Substitutions in a minibinder against the TipAS antibiotic-recognition domain

The surface this binder covers on the TipAS antibiotic-recognition domain is built mostly from helices, with some loop residues alongside. The binder is a 73-residue minibinder with two helices joined by a loop. All structures here are computer models, and every effect on binding is a prediction from assessing those models, with nothing measured.

Target sequence: MVQAQTAQRPVHPPHCEIGGRMGKKSAATKTRRLVEDNERSYGSEARARWGDDAVDASNRLLLGLSESEFERFQALGTQINTELEAAVQRGLDPVGETGKRICGLHREWLGYTWSFYTPEAHRGLAEMYVADERFTAYYDGAVTGCAALLHDAICAWAK

Starting binder: SSDDDEEEERELEKLREKFVEQLRELADIFKDANDDLDPEEKFQKAFFELMQLARKYKKERDKIIRRFRRRRQ

Here is the predicted structure of the unmutated complex.
């Protein structure tokens, strides 16, 4: 979660990235860095909980994303956060057209890491967004209320 | 047969319910007021664990689907 999935929003991350990054980096390099960061930060704990085979398979799923798939995944994460923030600031209703759009974007975003979809699982995840401080803090980073709005949009439209 | 279709849907529904319950349990495991990690690191760790749970769910779902496909042959 190096780019679009960080808690920080919308300084557009340059694909000509600098920051210990010299020059342009490919999407394959960014995916490799995501996997390496996850292994460094959480790999031992995850392997103890889920086993090596499960973690390796998840890493292969991430590494198997094409350049366009990874770019779309990152763009969706940024777009979801941007649209949530605007919707909260404008007082938009999550059961209206804005909420429908946000729910659809979030469903597509999930599709890059979840290989299945049911409305029930989607709504279950939305409940976690408001019950778990880590998810709430991620979405509420710049504008308070984004996690709640996302939850309400998913509950209204994931059916 | 329609009996197989109903049984398959019942098993898939039970699996979906189990997955939602496991999401809530995962949230409880990682819930920590005053954790020293910053919000982005907390989110990344939680999301990585979520990926493992989602993978487990898909694996079990595919197993159910394959079993009923074989029964229909």
């Amino acid at each position: 979660m190096v780019q679009a999935q960080t808690a920080q929003r919308p300084v557009h991350p340059p694909h000509c990235e600098i920051g210990g990054r010299m020059g342009k980096k490919s999407a394959a390099t960014k995916t490799r860095r995501l996997v390496e960061d996850n292994e460094r930060s959480y790999g031992s704990e995850a392997r103890a909980r889920w086993g090596d085979d499960a973690v390796d398979a998840s890493n292969r799923l991430l590494l198997g994303l094409s350049e366009s798939e990874f770019e779309r995944f990152q763009a969706l994460g940024t777009q979801i956060n941007t649209e949530l923030e605007a919707a909260v600031q404008r007082g938009l209703d999550p059961v209206g057209e804005t909420g429908k759009r946000i729910c659809g974007l979030h469903r597509e975003w999930l599709g890059y890491t979840w290989s299945f979809y049911t409305p029930e699982a989607h709504r279950g995840l939305a409940e976690m967004y408001v019950a778990d401080e880590r998810f709430t803090a991620y979405y509420d980073g710049a504008v308070t209320g984004c996690a709640a709005l996302l939850h309400d949009a998913i509950c209204a439209w994931a059916k | 047969s329609s009996d197989d279709d109903e049984e398959e849907e019942r098993e898939l529904e039970k699996l979906r319910e189990k997955f939602v319950e496991q999401l809530r349990e995962l949230a409880d495991i990682f819930k920590d007021a005053n954790d020293d990690l910053d919000p982005e690191e907390k989110f990344q760790k939680a999301f990585f664990e979520l990926m493992q749970l989602a993978r487990k769910y898909k694996k079990e779902r595919d197993k159910i689907i394959r079993r009923f496909r074989r029964r229909r042959q």

Each variant is compared with the parent, meaning the best design up to that point. Residues belong to the binder unless I mark them as the target's. The first parent is the starting design, which cannot be placed reliably on the target.

E49->D, in the second helix, is predicted to be harmless. It keeps the negative charge on a shorter side chain. Neither version settles into a dependable pose, and with nothing gained, the parent stays.

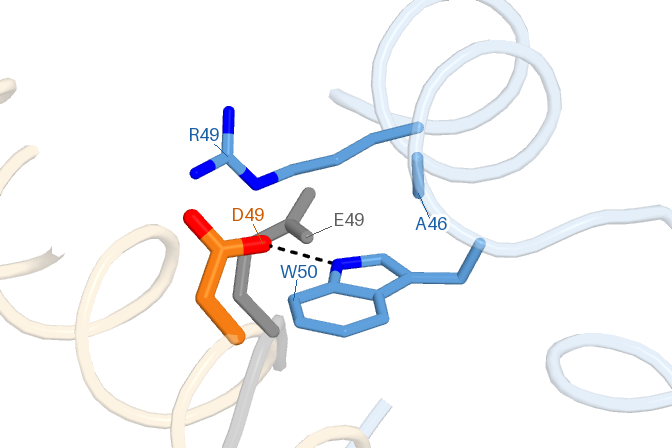
E49->D near target A46, R49 and W50, with the old side chain in gray, the new one in orange and target residues in blue. Throughout, dashed lines are the polar contacts of just the one model drawn; a bond that most other predictions lack is treated as absent in the text.

A27->G + E49->L + Q52->D is predicted to be harmful. Glycine may weaken the first helix, while the second loses an acid at one position and gains one at another. There are no trustworthy contacts to separate these effects.

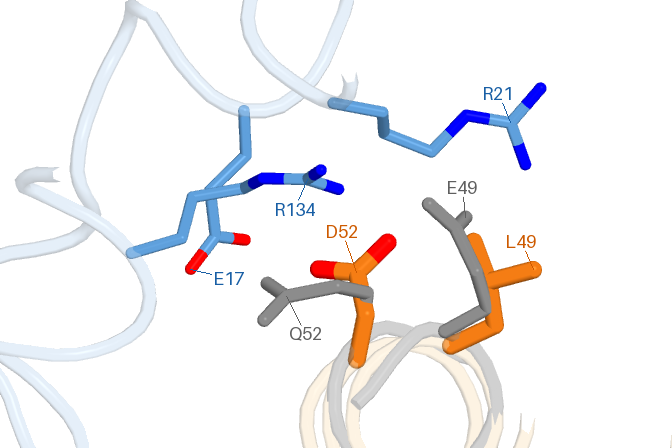
E49->L + Q52->D with target E17, R21 and R134, the old binder overlaid on the new pose.

L53->F also comes out as harmful in the prediction. It puts a larger, more rigid side chain on the second helix, but the binder's placement is too uncertain to show why that costs anything.

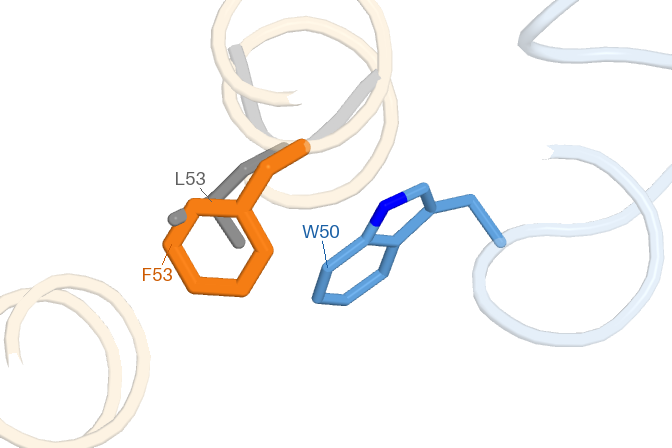
L53->F beside target W50.

The prediction for L23->R + F30->Y + K58->M is harmful. Trading a first-helix leucine for a charged residue could spoil a hydrophobic face, although no reliable pose supports that guess and the other substitutions may contribute.

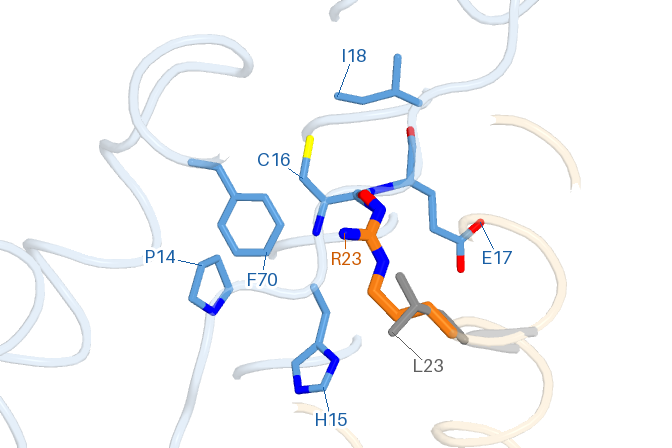
L23->R with target P14 through I18 and F70, the old binder overlaid on the new pose.

E49->A is predicted to be harmful. Contacts again offer no explanation, but since aspartate was tolerated and alanine is not, the negative charge seems to matter more than side-chain length.

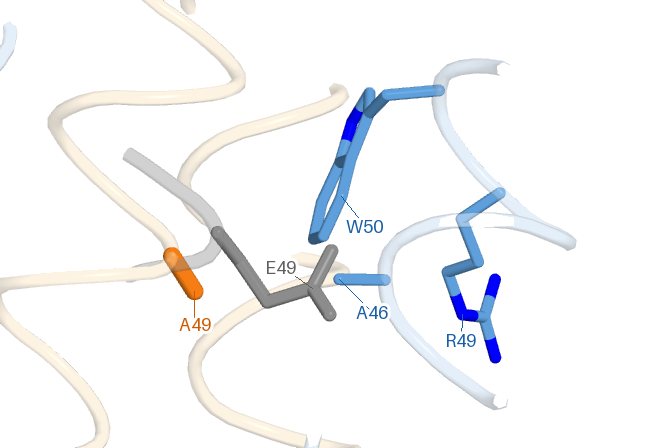
E49->A near target A46, R49 and W50.

Q52->M is predicted to be helpful and becomes the parent. The binder now has a credible pose, with M52 on the second helix resting against target W50, A54 and V55. Methionine is about as long as glutamine but lacks its polar amide, so it probably suits this nonpolar patch better. As the only substitution, it gets the credit.

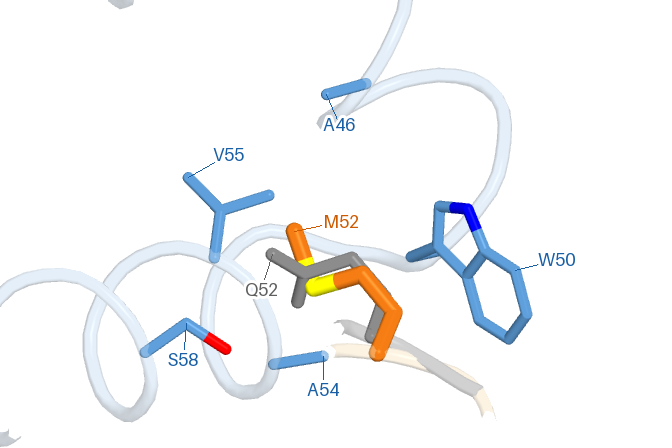
Q52->M among target A46, W50, A54, V55 and S58.

F48->P is predicted to be harmful. In the parent, F48 lies against target Y42, V55 and S58, whereas the variant has no well-defined placement. Proline removes the ring and interrupts backbone hydrogen bonding in the second helix, and either could explain the loss.

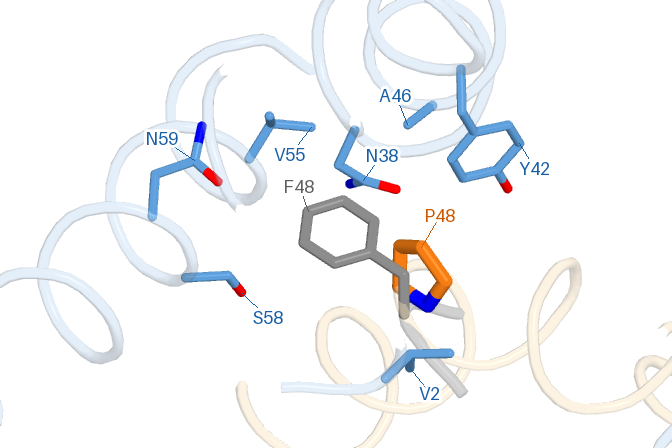
F48->P overlaid on the parent's pose, with target N38, Y42, V55 and S58.

For A27->E + F48->V + A54->K, the predicted effect is very harmful. The parent's A27 touches target D132, F48 meets the patch around target Y42, and the binder's A54 sits against target W114 and F116. The variant no longer docks convincingly. An acid beside an acid, a lost ring and a long lysine in an alanine's space are all plausible causes, but none is isolated.

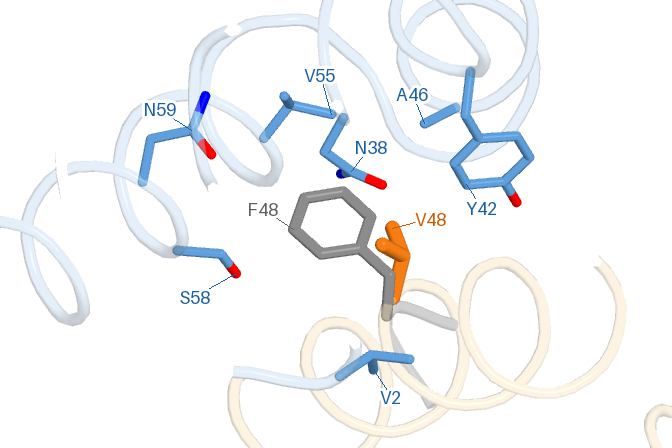
F48->V overlaid on the parent's pose, with target N38, Y42, V55 and S58.

E49->R is predicted to be very harmful. The glutamate forms a salt bridge with target R49, and it both touches and hydrogen-bonds to target Y42 and W50. With arginine, the pose becomes unreliable. The likely problem is a positive charge facing the target's own arginine, which agrees with the earlier preference for an acid here.

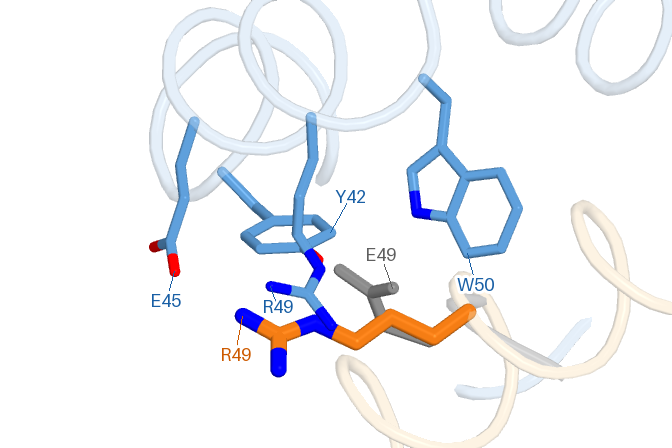
E49->R overlaid on the parent's pose, with target Y42, E45, R49 and W50.

I29->E + F30->E + K58->E is predicted to be very helpful, and all three are carried forward. On the first helix, I29 only grazes target R49, while E29 makes a salt bridge with it. F30 leans on target R134, and E30 keeps that contact and adds a salt bridge, though it also lies against the like-charged target D132. On the second helix, E58 retains the lysine's packing with target S115 and F116 and adds hydrogen bonding to that serine, including its backbone.

Elsewhere, L26 gains contact with target W50, A27 reaches target A131, and E41 forms a backbone hydrogen bond with target Y42. R16 leaves target E120, and F48 leaves target V55 and S58. Pairing acids with the target's arginines is an attractive explanation, but the gain belongs to the whole set.

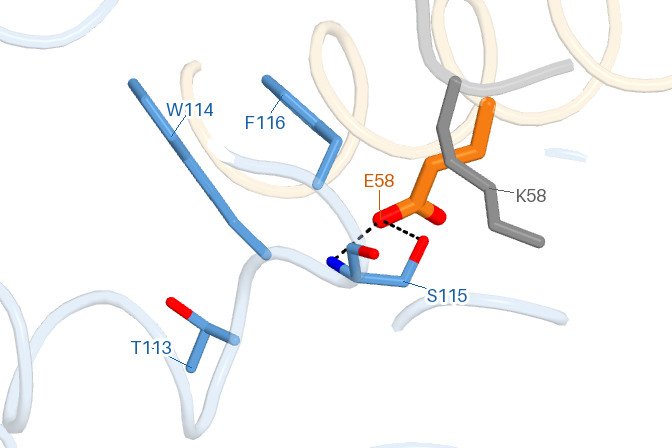
K58->E beside target T113, W114, S115 and F116.

A27->G + F43->Y + E49->K comes out as very harmful in the prediction. In the parent, A27 touches target A131 and D132, and F43 on the second helix sits among target I18, F135 and Y138. E49 now pairs with target R134 while resting on target W50. The variant loses any dependable pose. Reversing the charge at position 49 is a natural suspect after the arginine result, but a flexible glycine or an added hydroxyl could hurt too.

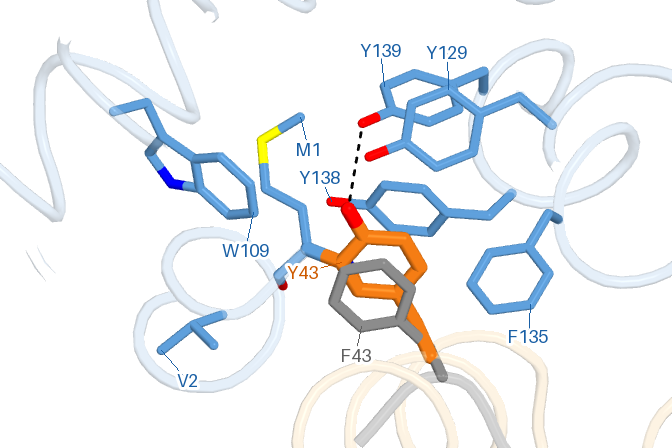
F43->Y among target W109, Y129, F135, Y138 and Y139.

F48->T + Y57->G + E58->L is predicted to be very harmful. It removes the ring that meets target N38 and Y42, the ring on target F116, and the acid that hydrogen-bonds to target S115, leaving the binder without a clear placement. Threonine and glycine are also poorer helix formers, so the second helix itself may suffer.

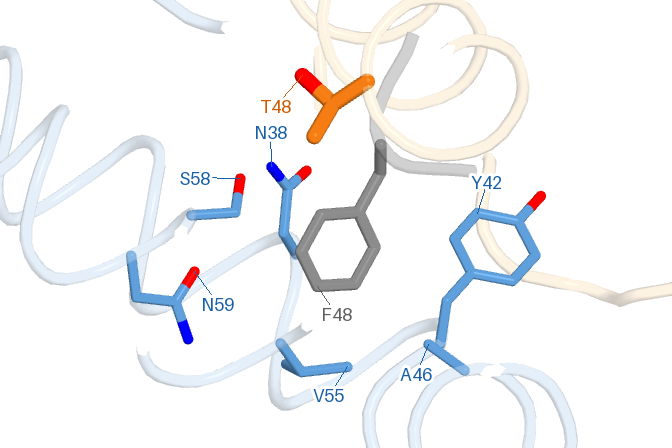
F48->T near target N38, Y42, A46, V55 and S58.

F47->M + Y57->F is predicted to be helpful, and this second-helix pair joins the parent. F47 contacts target I18, W109 and T113, of which M47 keeps only the tryptophan. Position 57 stays on target F116 with or without its hydroxyl. Along the first helix, L15 gains target F116 and V20 gains target E120 and A121, while L23 and L26 lose target M128 and A27 loses target A131. A flexible methionine or a less polar ring may let the helices seat differently, but their contributions cannot be separated.

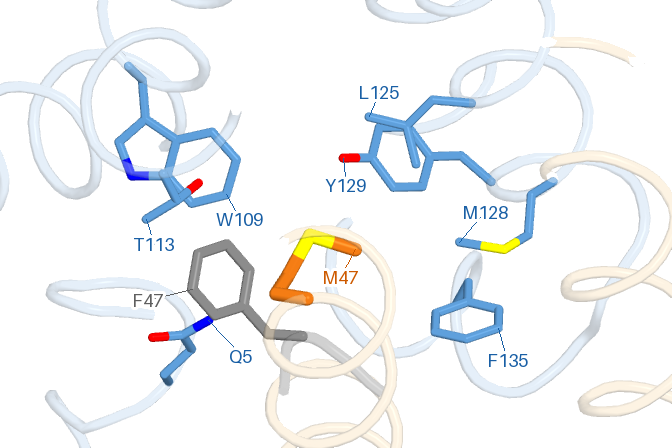
F47->M among target W109, T113, L125, M128, Y129 and F135.

The prediction for F19->R + R24->S is very harmful. On the parent's first helix, F19 nestles against target W114, F116 and A121, and R24 forms a salt bridge with target E127. The variant cannot be positioned with confidence, perhaps because it puts a charge into a nonpolar site while also giving up an ion pair.

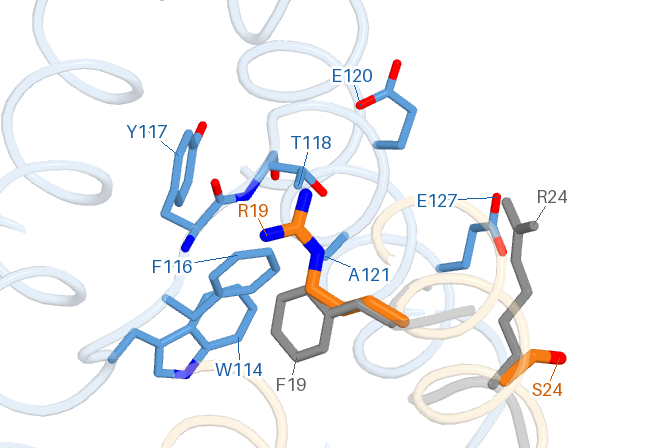
F19->R + R24->S overlaid on the parent's pose, with target W114, F116, A121 and E127.

L50->F is predicted to be harmful. This second-helix leucine touches only target W114, whereas phenylalanine also reaches target L125, M128 and F135, and F48 regains target S58. However, L23 loses target G124, and the binder's loop loses both the D35 salt bridge and the L37 backbone hydrogen bond to target R134. The ring may act as a wedge, gaining local contact at the expense of the fit elsewhere.

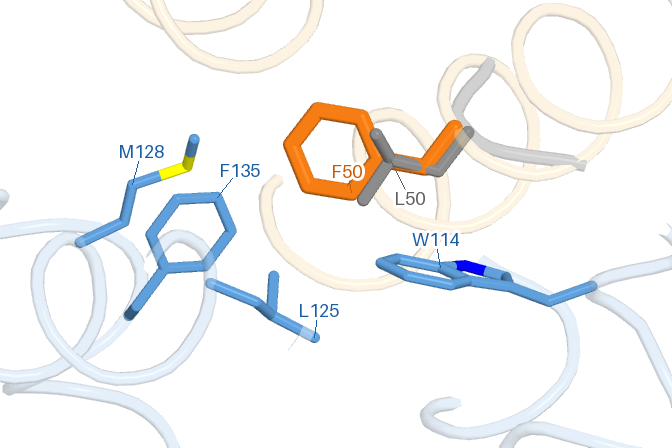
L50->F among target W114, L125, M128 and F135.

For F43->V + R61->F, the predicted effect is very harmful. The parent's F43 sits in an aromatic cluster of target W109, Y129, F135, Y138 and Y139, but valine reaches only target Y138. Position 61, further along the second helix, touches target F116 either way. The binder shifts: L15 and V20 lose their contacts, while L26 meets target M128 and E30 pairs with target R134. Underfilling the cluster seems the likelier cause, though neither substitution is tested alone.

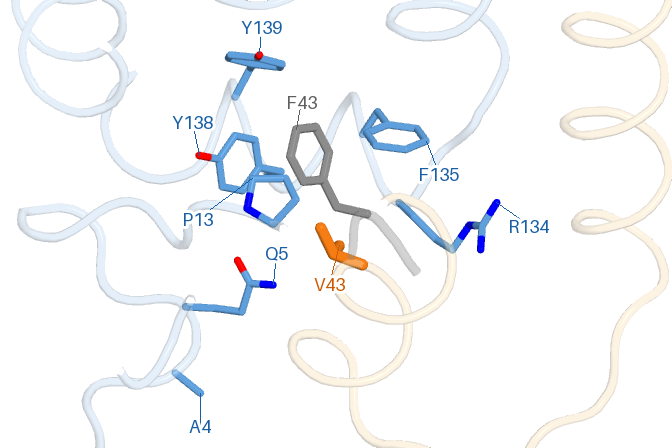
F43->V near target R134, F135, Y138 and Y139.

L37->Y, in the binder's loop, is predicted to be harmless. The backbone hydrogen bond to target R134 survives, as one might expect of a bond that needs no particular side chain. Tyrosine adds contact with target Y42 but brings no clear benefit, so the parent is kept.

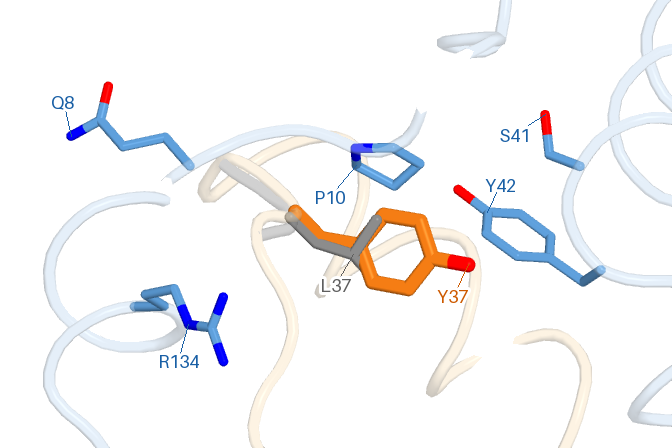
L37->Y with target Q8, P10, S41, Y42 and R134.

L23->V + K42->L + E58->K is also harmless by prediction, and is not adopted. L23 touches target W114, A121, G124 and L125, and valine keeps only the last. L42 preserves packing with target R134 and F135 while removing a positive charge near that arginine. K58 still touches target S115 but no longer hydrogen-bonds to it. Elsewhere, E30 pairs with target R49, and K31 and N34 gain backbone hydrogen bonds to target R134, while the links from K31, D35 and P39 to target A131, R134 and Y138, respectively, disappear. Gains and losses may simply cancel.

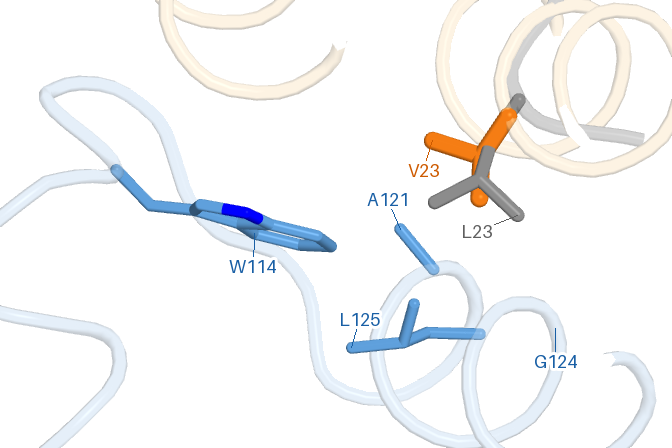
L23->V among target W114, A121, G124 and L125.

The best design overall carries I29->E + F30->E + F47->M + Q52->M + Y57->F + K58->E. It is predicted to be far better than the start, and its interface is modelled with confidence.

Final binder: SSDDDEEEERELEKLREKFVEQLRELADEEKDANDDLDPEEKFQKAMFELMMLARKFEKERDKIIRRFRRRRQ

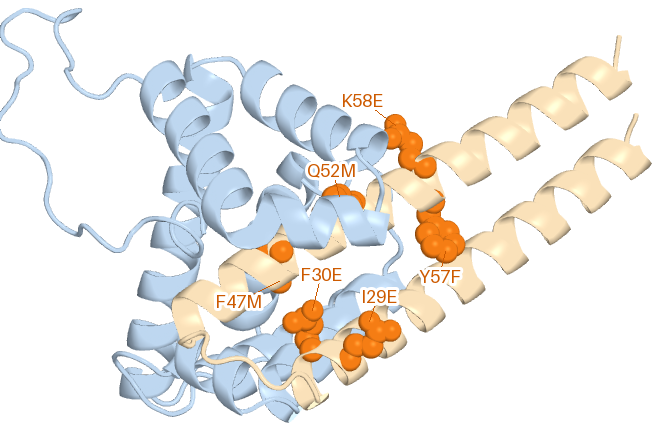
The whole final complex, with the target in pale blue, the binder in pale orange and side chains that differ from the start as orange spheres.

For this target, the predictions favor well-fitted nonpolar side chains on both helices. The clearest case is methionine at 52, against target W50, A54 and V55. The models also support phenylalanine at 43 in the target's aromatic cluster, at 48 near target N38, and at 19 against target W114 and F116, though that evidence comes mostly from combined substitutions. M47 and F57 are favored as a pair.

Around this packing, the predictions favor acids facing the target's R49 and R134, most clearly at binder position 49. Glutamates at 29, 30 and 58 help as a group, and in the final model E29 keeps its salt bridge to target R49 and E58 its hydrogen bond to target S115. Position 37 has some latitude, as do 23, 42 and 58 when changed together. The predictions argue against removing or reversing the charge at 49, putting proline at 48, and enlarging the leucines at 50 or 53 to phenylalanine. Less directly, they also argue against glycine in the helices and against replacing the rings at 19, 43 and 48 with small or charged side chains.